The target is a Rap1a/Tai family immunity protein from Nitrobacteraceae, or possibly one domain of it. Our binder is a nanobody.

Target sequence: MSEESARAFLQGYCAGLVVGLRYMYDDACVPDGATPNQVLRVVVQYIDSRPARLHEDFRILALEAMKQSWPCNR

Starting nanobody: QVQLVESGGGSVQPGESLRLSCQASGRNSYPDIVAWYRQAPGKQRELVARIAGRLLIDYGDSAWGRFTISRDNTRNTVYLQMTSLNVEDTAVYYCNGRVLPTPDIPESGDYWGRGTQVTVSS

Predicted structure:
Amino acid sequence: MSEESARAFLQGYCAGLVVGLRYMYDDACVPDGATPNQVLRVVVQYIDSRPARLHEDFRILALEAMKQSWPCNR
Amino acid sequence: QVQLVESGGGSVQPGESLRLSCQASGRNSYPDIVAWYRQAPGKQRELVARIAGRLLIDYGDSAWGRFTISRDNTRNTVYLQMTSLNVEDTAVYYCNGRVLPTPDIPESGDYWGRGTQVTVSS
């Protein structure tokens, strides 16, 4: 598998995971217009800035990232 | 500060059902992730079920197919419906709540209830 094909596959897998998490986790208020790729970029940036936490469950870090960027207002 | 109070434990016979409740109270937010753990005497505490939001659910191996976790946002309560109970389900069941940080509330929190005893015996 070429590096380009491997990178595209991993990006697709991660975007699909984020779409699933966004659908299942309704306690963050991600804007309707936010694309899966935009949400993925937010999640990746959050995780990459916290290398000491890379051993933690990706799903939990992603929920944290979404809630950080798009909290639901009171 | 979040306070978690478990209820619904008790003694039942094998094959019967129980419904555990974990009610959260406190200043400003219901926990983002709520889980049930159990600990039998002489064993390590193990995950039974976990729920985040309404639909993100994980089950431990011992619970899969028999137990159902659910969340009622209007009552700040998470339930564990346990069916087809057997003697190996005897344990103290603990509710755990995790609060994820937001810009407005930057502290995360990890809260435990005191536990509720479930005993299954003939």
């Amino acid at each position: 598998m070429s590096e380009e094909s491997a990178r595209a596959f991993l990006q697709g897998y991660c975007a699909g995971l984020v779409v699933g998490l966004r659908y299942m986790y309704d306690d963050a208020c991600v804007p309707d217009g936010a694309t899966p790729n935009q949400v993925l970029r937010v999640v990746v940036q959050y995780i990459d800035s916290r290398p000491a936490r890379l051993h933690e469950d990706f799903r939990i870090l992603a929920l944290e990232a979404m809630k950080q960027s798009w909290p639901c207002n009171r | 500060q979040v306070q978690l109070v478990e209820s619904g434990g008790g003694s039942v016979q094998p094959g019967e059902s129980l419904r555990l409740s974990c009610q959260a109270s406190g200043r400003n937010s219901y926990p983002d992730i709520v889980a049930w753990y159990r600990q039998a005497p002489g064993k390590q505490r193990e995950l039974v079920a976990r729920i985040a939001g309404r639909l993100l659910i994980d089950y431990g191996d011992s619970a899969w197919g028999r137990f159902t976790i659910s969340r009622d946002n209007t009552r700040n309560t998470v339930y564990l419906q346990m069916t087809s109970l057997n003697v190996e389900d005897t344990a103290v069941y603990y509710c755990n709540g995790r609060v994820l940080p937001t810009p407005d509330i930057p502290e995360s929190g990890d809260y435990w209830g005191r536990g509720t005893q479930v005993t299954v015996s003939s």

The site on the target combines helical residues L21, M24, R59, I60, L63, E64 and K67 with loop residues Y25, D26, D27, R53, E56 and D57. Numbering runs sequentially along each chain, without an antibody scheme. Every structure here is computed, and so is every verdict on whether binding rises, falls or holds; nothing is measured.

We begin in the binder's CDR2 with L56->W. The leucine rests on target L21, M24 and L63. This mutant scores about level with the starting design, which we keep. The tryptophan lies against target R59 and I60 instead, so it seems to trade one patch for another.

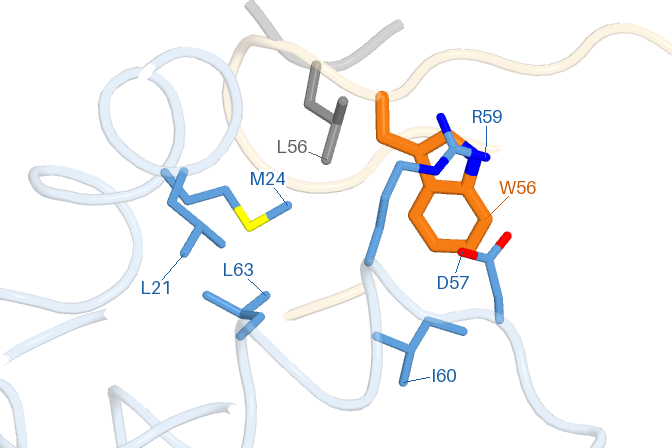
L56->W near target L21, M24, R59, I60 and L63, with the old side chain gray, the new one orange and target residues blue. These views use one predicted model apiece and draw its polar contacts as dashes; the discussion ignores those that don't recur across predictions.

Next door is L55->Y, where the leucine touches target Y23 and M24 and makes a backbone hydrogen bond to M24. Predicted binding is again about the same, and the starting design stays. The tyrosine only grazes M24 and D26. New salt bridges from binder R75 to target D26 and D27 may offset the lost contacts.

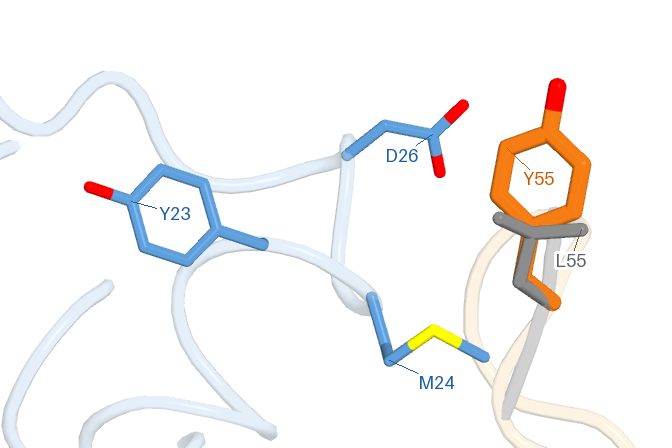
L55->Y beside target Y23, M24 and D26.

Now take G53->D/T102->I. The CDR2 glycine brushes target Y25, D26 and D27, while the CDR3 threonine leans on target K67. The mutant is less likely to bind, by the model, and has no reliable placement. An aspartate beside two target aspartates could be repelled, but we cannot separate the two substitutions.

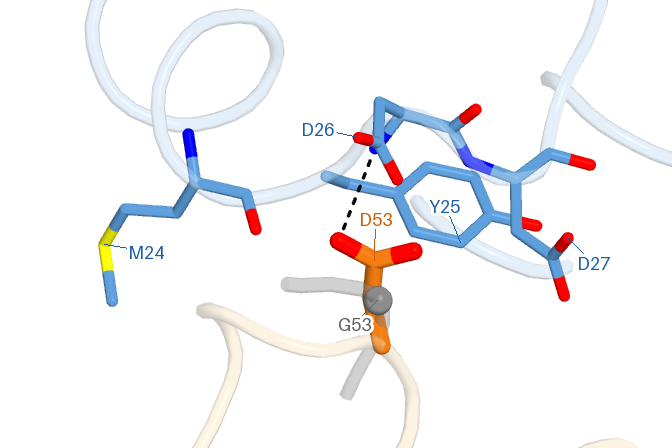
G53->D beside target M24, Y25, D26 and D27.

What about L55->Y/L56->W together, replacing both leucines around target M24? This mutant is predicted to bind better and becomes the best design so far. Y55 now settles against M24 and D26, and W56 covers both of the earlier patches: target L21, M24, R59, I60 and L63. The R75 salt bridges appear again. Since neither substitution helps alone, the two rings probably help seat each other.

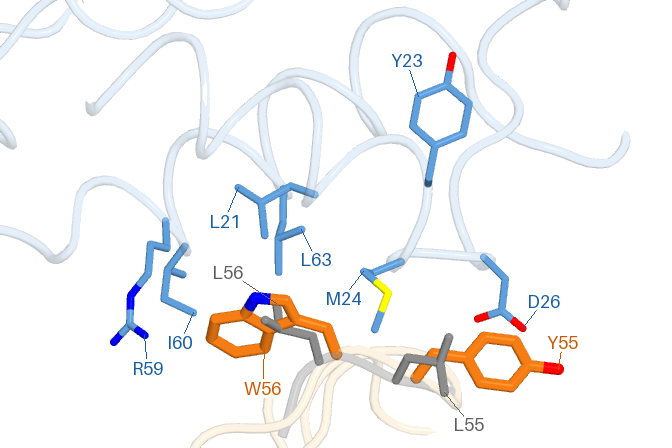
L55->Y/L56->W with target L21, Y23, M24, D26, R59, I60 and L63.

On that background we try R50->E/A52->L in CDR2. The arginine pairs with target D57 but sits near the positive R59, and the alanine lies against target Y25. We get a design expected to be a weaker binder, and set it aside. E50 does pair with R59, and L52 reaches R59 and L63. However, binder R54 and Y55 lose contacts with target D26, and W56 leaves I60. The new contacts apparently come at the expense of the loop's overall fit.

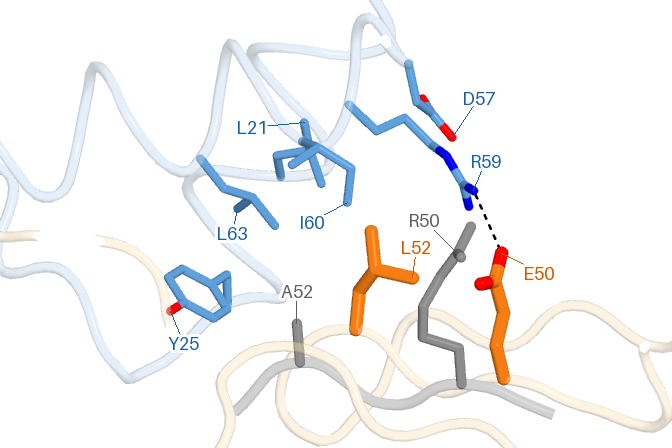
R50->E/A52->L among target L21, Y25, D57, R59, I60 and L63.

Moving to CDR3, we make L100->F at a leucine that sits on target L63 and E64. The mutant scores far above the best design so far and takes its place. Phenylalanine keeps both contacts and adds target I60, although binder T102 leaves K67 and R75 loses its bridge to D26. The broader ring probably covers this largely hydrophobic helix surface more completely.

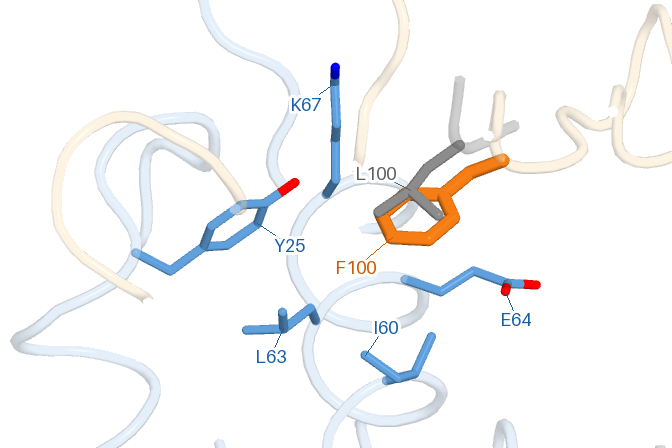
L100->F with target Y25, I60, L63, E64 and K67.

In R98->I/F100->T, we replace a CDR3 arginine that skims target I60, along with the phenylalanine on I60, L63 and E64. Predicted binding is far worse, and the model finds no convincing arrangement for the complex. A small polar threonine is unlikely to cover what the ring covers, though the arginine's removal may contribute.

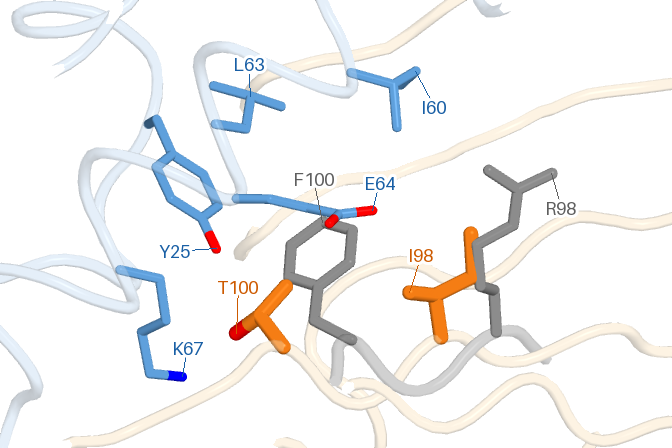
R98->I/F100->T near target Y25, I60, L63, E64 and K67.

The next mutant is G53->V/D58->N, both in CDR2. The glycine lies by target Y25, D26 and D27; the aspartate forms a salt bridge with target R59, close to the negative D57. By the model, this one is far less likely to bind, and its position is uncertain. Valine may crowd the target loop, and neutral asparagine cannot keep the charge pairing. Either could be responsible.

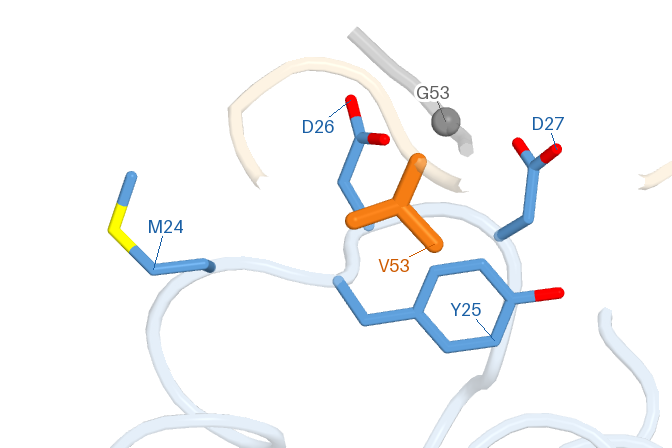
G53->V, laid onto the earlier design's pose, beside target M24, Y25, D26 and D27.

With G53->L/P103->A, we change the same glycine and a CDR3 proline that just reaches target Q68. The result scores far below the best design so far, again without a trustworthy pose. Leucine may be too bulky beside the target loop, while removing proline could loosen CDR3.

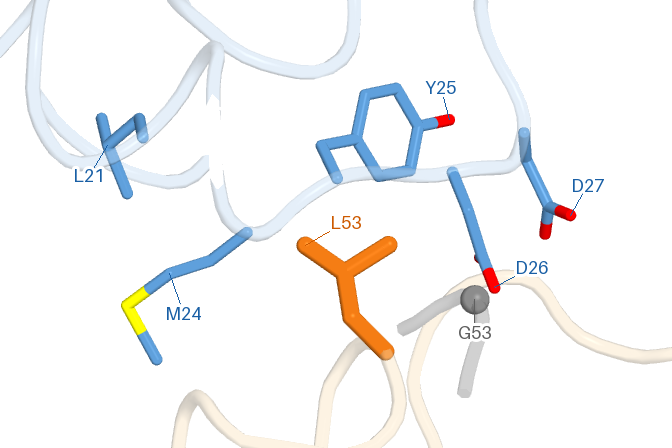
G53->L near target L21, M24, Y25, D26 and D27.

Consider Y55->F/F100->L. The tyrosine contacts target M24 and D26, and the phenylalanine spans target I60, L63 and E64. This mutant is expected to be a much weaker binder. L100 no longer reaches I60, F55 merely brushes target Y23, and binder A52 and R54 lose contacts with target Y25 and D26. We already know the model prefers phenylalanine to leucine at 100, so we cannot say how much the missing hydroxyl at 55 costs.

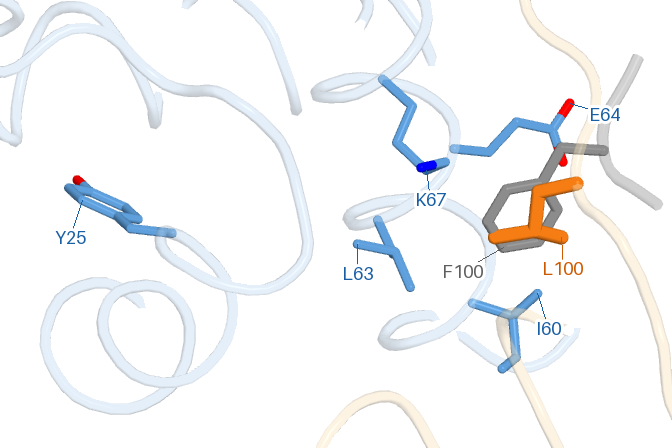
F100->L with target Y25, I60, L63, E64 and K67.

I57->T/T102->N changes one residue in CDR2 and one in CDR3, neither in steady contact with the target at this stage. The mutant is predicted to bind better, and we carry it forward as the best design so far. Neither new residue makes a steady contact, and binder R71 loses its salt bridge to target D27. The contacts do not explain this gain, and we cannot assign it to either substitution.

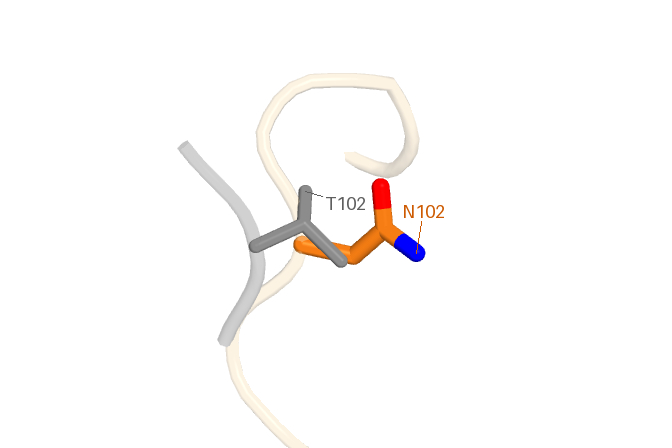
T102->N, with no target residue close enough to be drawn.

Then comes I33->F/D58->V. The CDR1 isoleucine rests on target I60, and the aspartate pairs with target R59. The model makes this mutant far less likely to bind. F33 still touches I60, but V58 hardly reaches R59, and binder R50 comes away from I60. Binder R75 gains salt bridges to target D26 and D27, evidently without compensating. The lost charge pair at 58 is a plausible cause, though the larger ring at 33 may matter too.

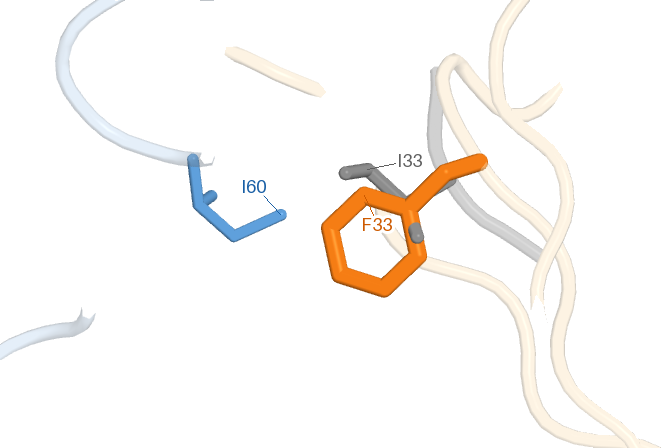
I33->F against target I60.

G53->A adds just a methyl group where the glycine skirts target Y25, D26 and D27. It scores below the best design so far. Alanine actually packs against all three residues, and binder R75 and P101 gain polar contacts, so more contact need not mean better predicted binding. Perhaps the space is too tight, or CDR2 needs a backbone shape that glycine adopts most easily.

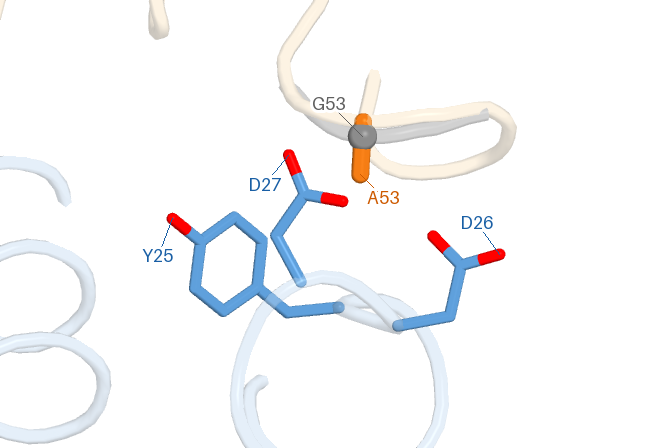
G53->A beside target Y25, D26 and D27.

A52->S/G53->M alters that glycine together with the alanine on target Y25. The mutant is expected to be a far weaker binder. S52 and the backbone of M53 both hydrogen-bond to target D27, while binder R54 shifts its backbone bond from D26 to D27 and loses its salt bridge with D26. CDR2 appears to slide out of register, consistent with the other replacements of G53, though serine may share the blame.

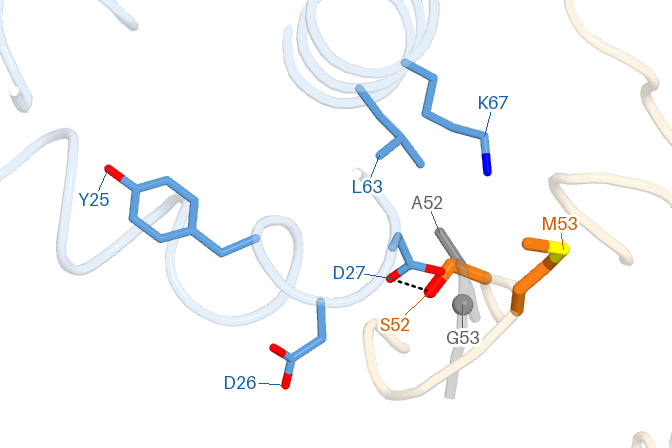
A52->S/G53->M with target Y25, D26, D27, L63 and K67.

Now we make D58->Y alone, at the aspartate that sits near target D57 and bridges to R59. It is predicted to bind far worse. The tyrosine lies against R59 but has no charge to pair with it, and binder R50 loses its contact with target I60. All the mutants lacking this aspartate fall sharply, suggesting that its salt bridge outweighs any repulsion from D57.

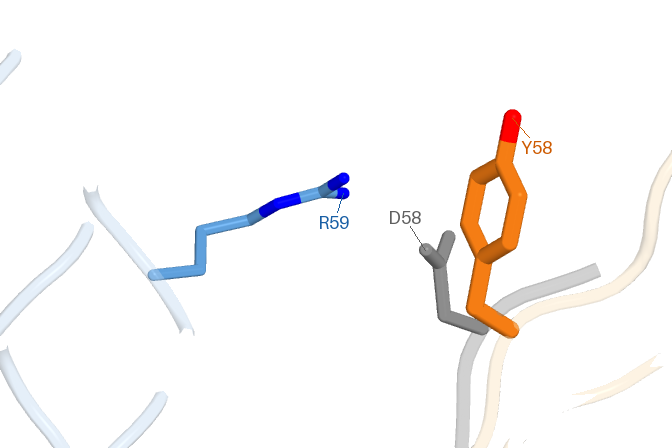
D58->Y beside target R59.

In Y55->W/R98->Y, the outgoing tyrosine lies on target M24 and D26, and the arginine now pairs with target E56, near the positive R53. The mutant scores about even with the best design so far, which we retain. W55 keeps both contacts, Y98 hydrogen-bonds to target R53 and E64, and F100 also reaches K67. The new hydrogen bonds may make up for the salt bridge.

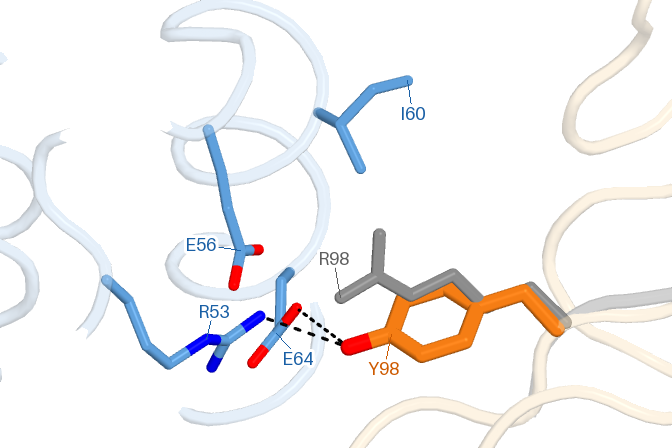
R98->Y with target R53, E56, I60 and E64.

We turn to R50->Y/P101->E. The binder's arginine bridges to target D57 and rests on I60, near R59; the CDR3 proline lies on target E64. By the model, the mutant is less likely to bind. E101 forms salt bridges with the target's own R50 and R53 and a backbone hydrogen bond to E64, but also brings its negative charge near E64. Y50 keeps only the I60 contact, and W56 comes off R59 and I60. Those losses may outweigh the new charge pairs.

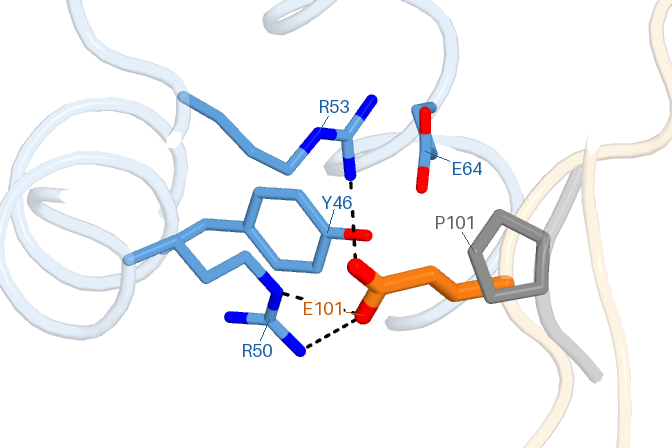
P101->E near target Y46, R50, R53 and E64.

The best design overall therefore carries L55->Y/L56->W/I57->T/L100->F/T102->N. It is predicted to bind far better than the starting nanobody, and the model is confident in its interface.

Final sequence: QVQLVESGGGSVQPGESLRLSCQASGRNSYPDIVAWYRQAPGKQRELVARIAGRYWTDYGDSAWGRFTISRDNTRNTVYLQMTSLNVEDTAVYYCNGRVFPNPDIPESGDYWGRGTQVTVSS

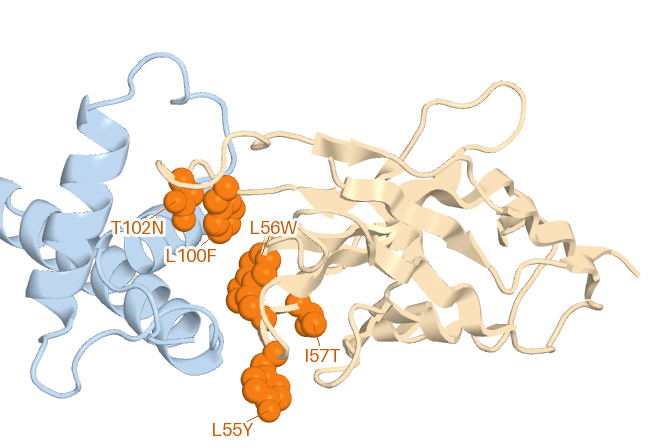
The whole final complex, with the target pale blue, the binder pale orange and the side chains that differ from the start as orange spheres.

So what does this target want? The predictions favor aromatic side chains on its hydrophobic helical surface. Binder W56 spans target L21, M24, R59, I60 and L63, partnered by Y55 on M24 and D26; tryptophan at 55 also appears tolerated alongside Y98. Binder F100 sits on target L63 and E64 and is strongly preferred to leucine.

Around that core, the predictions favor a negative charge at binder 58 facing target R59, and glycine at 53 beside the target's Y25, D26 and D27 loop. The final design also keeps a small A52 on target Y25 and pairs binder D32, R50, R54 and R98 with target K67, D57, D26 and E56, respectively, though none of these is tested alone. The polar pair T57 and N102 is favored for reasons the contacts leave open.

What the predictions discourage is adding a side chain at 53, removing the charge at 58, shrinking the ring at 100, or gaining new salt bridges while pulling W56 off the target's helix.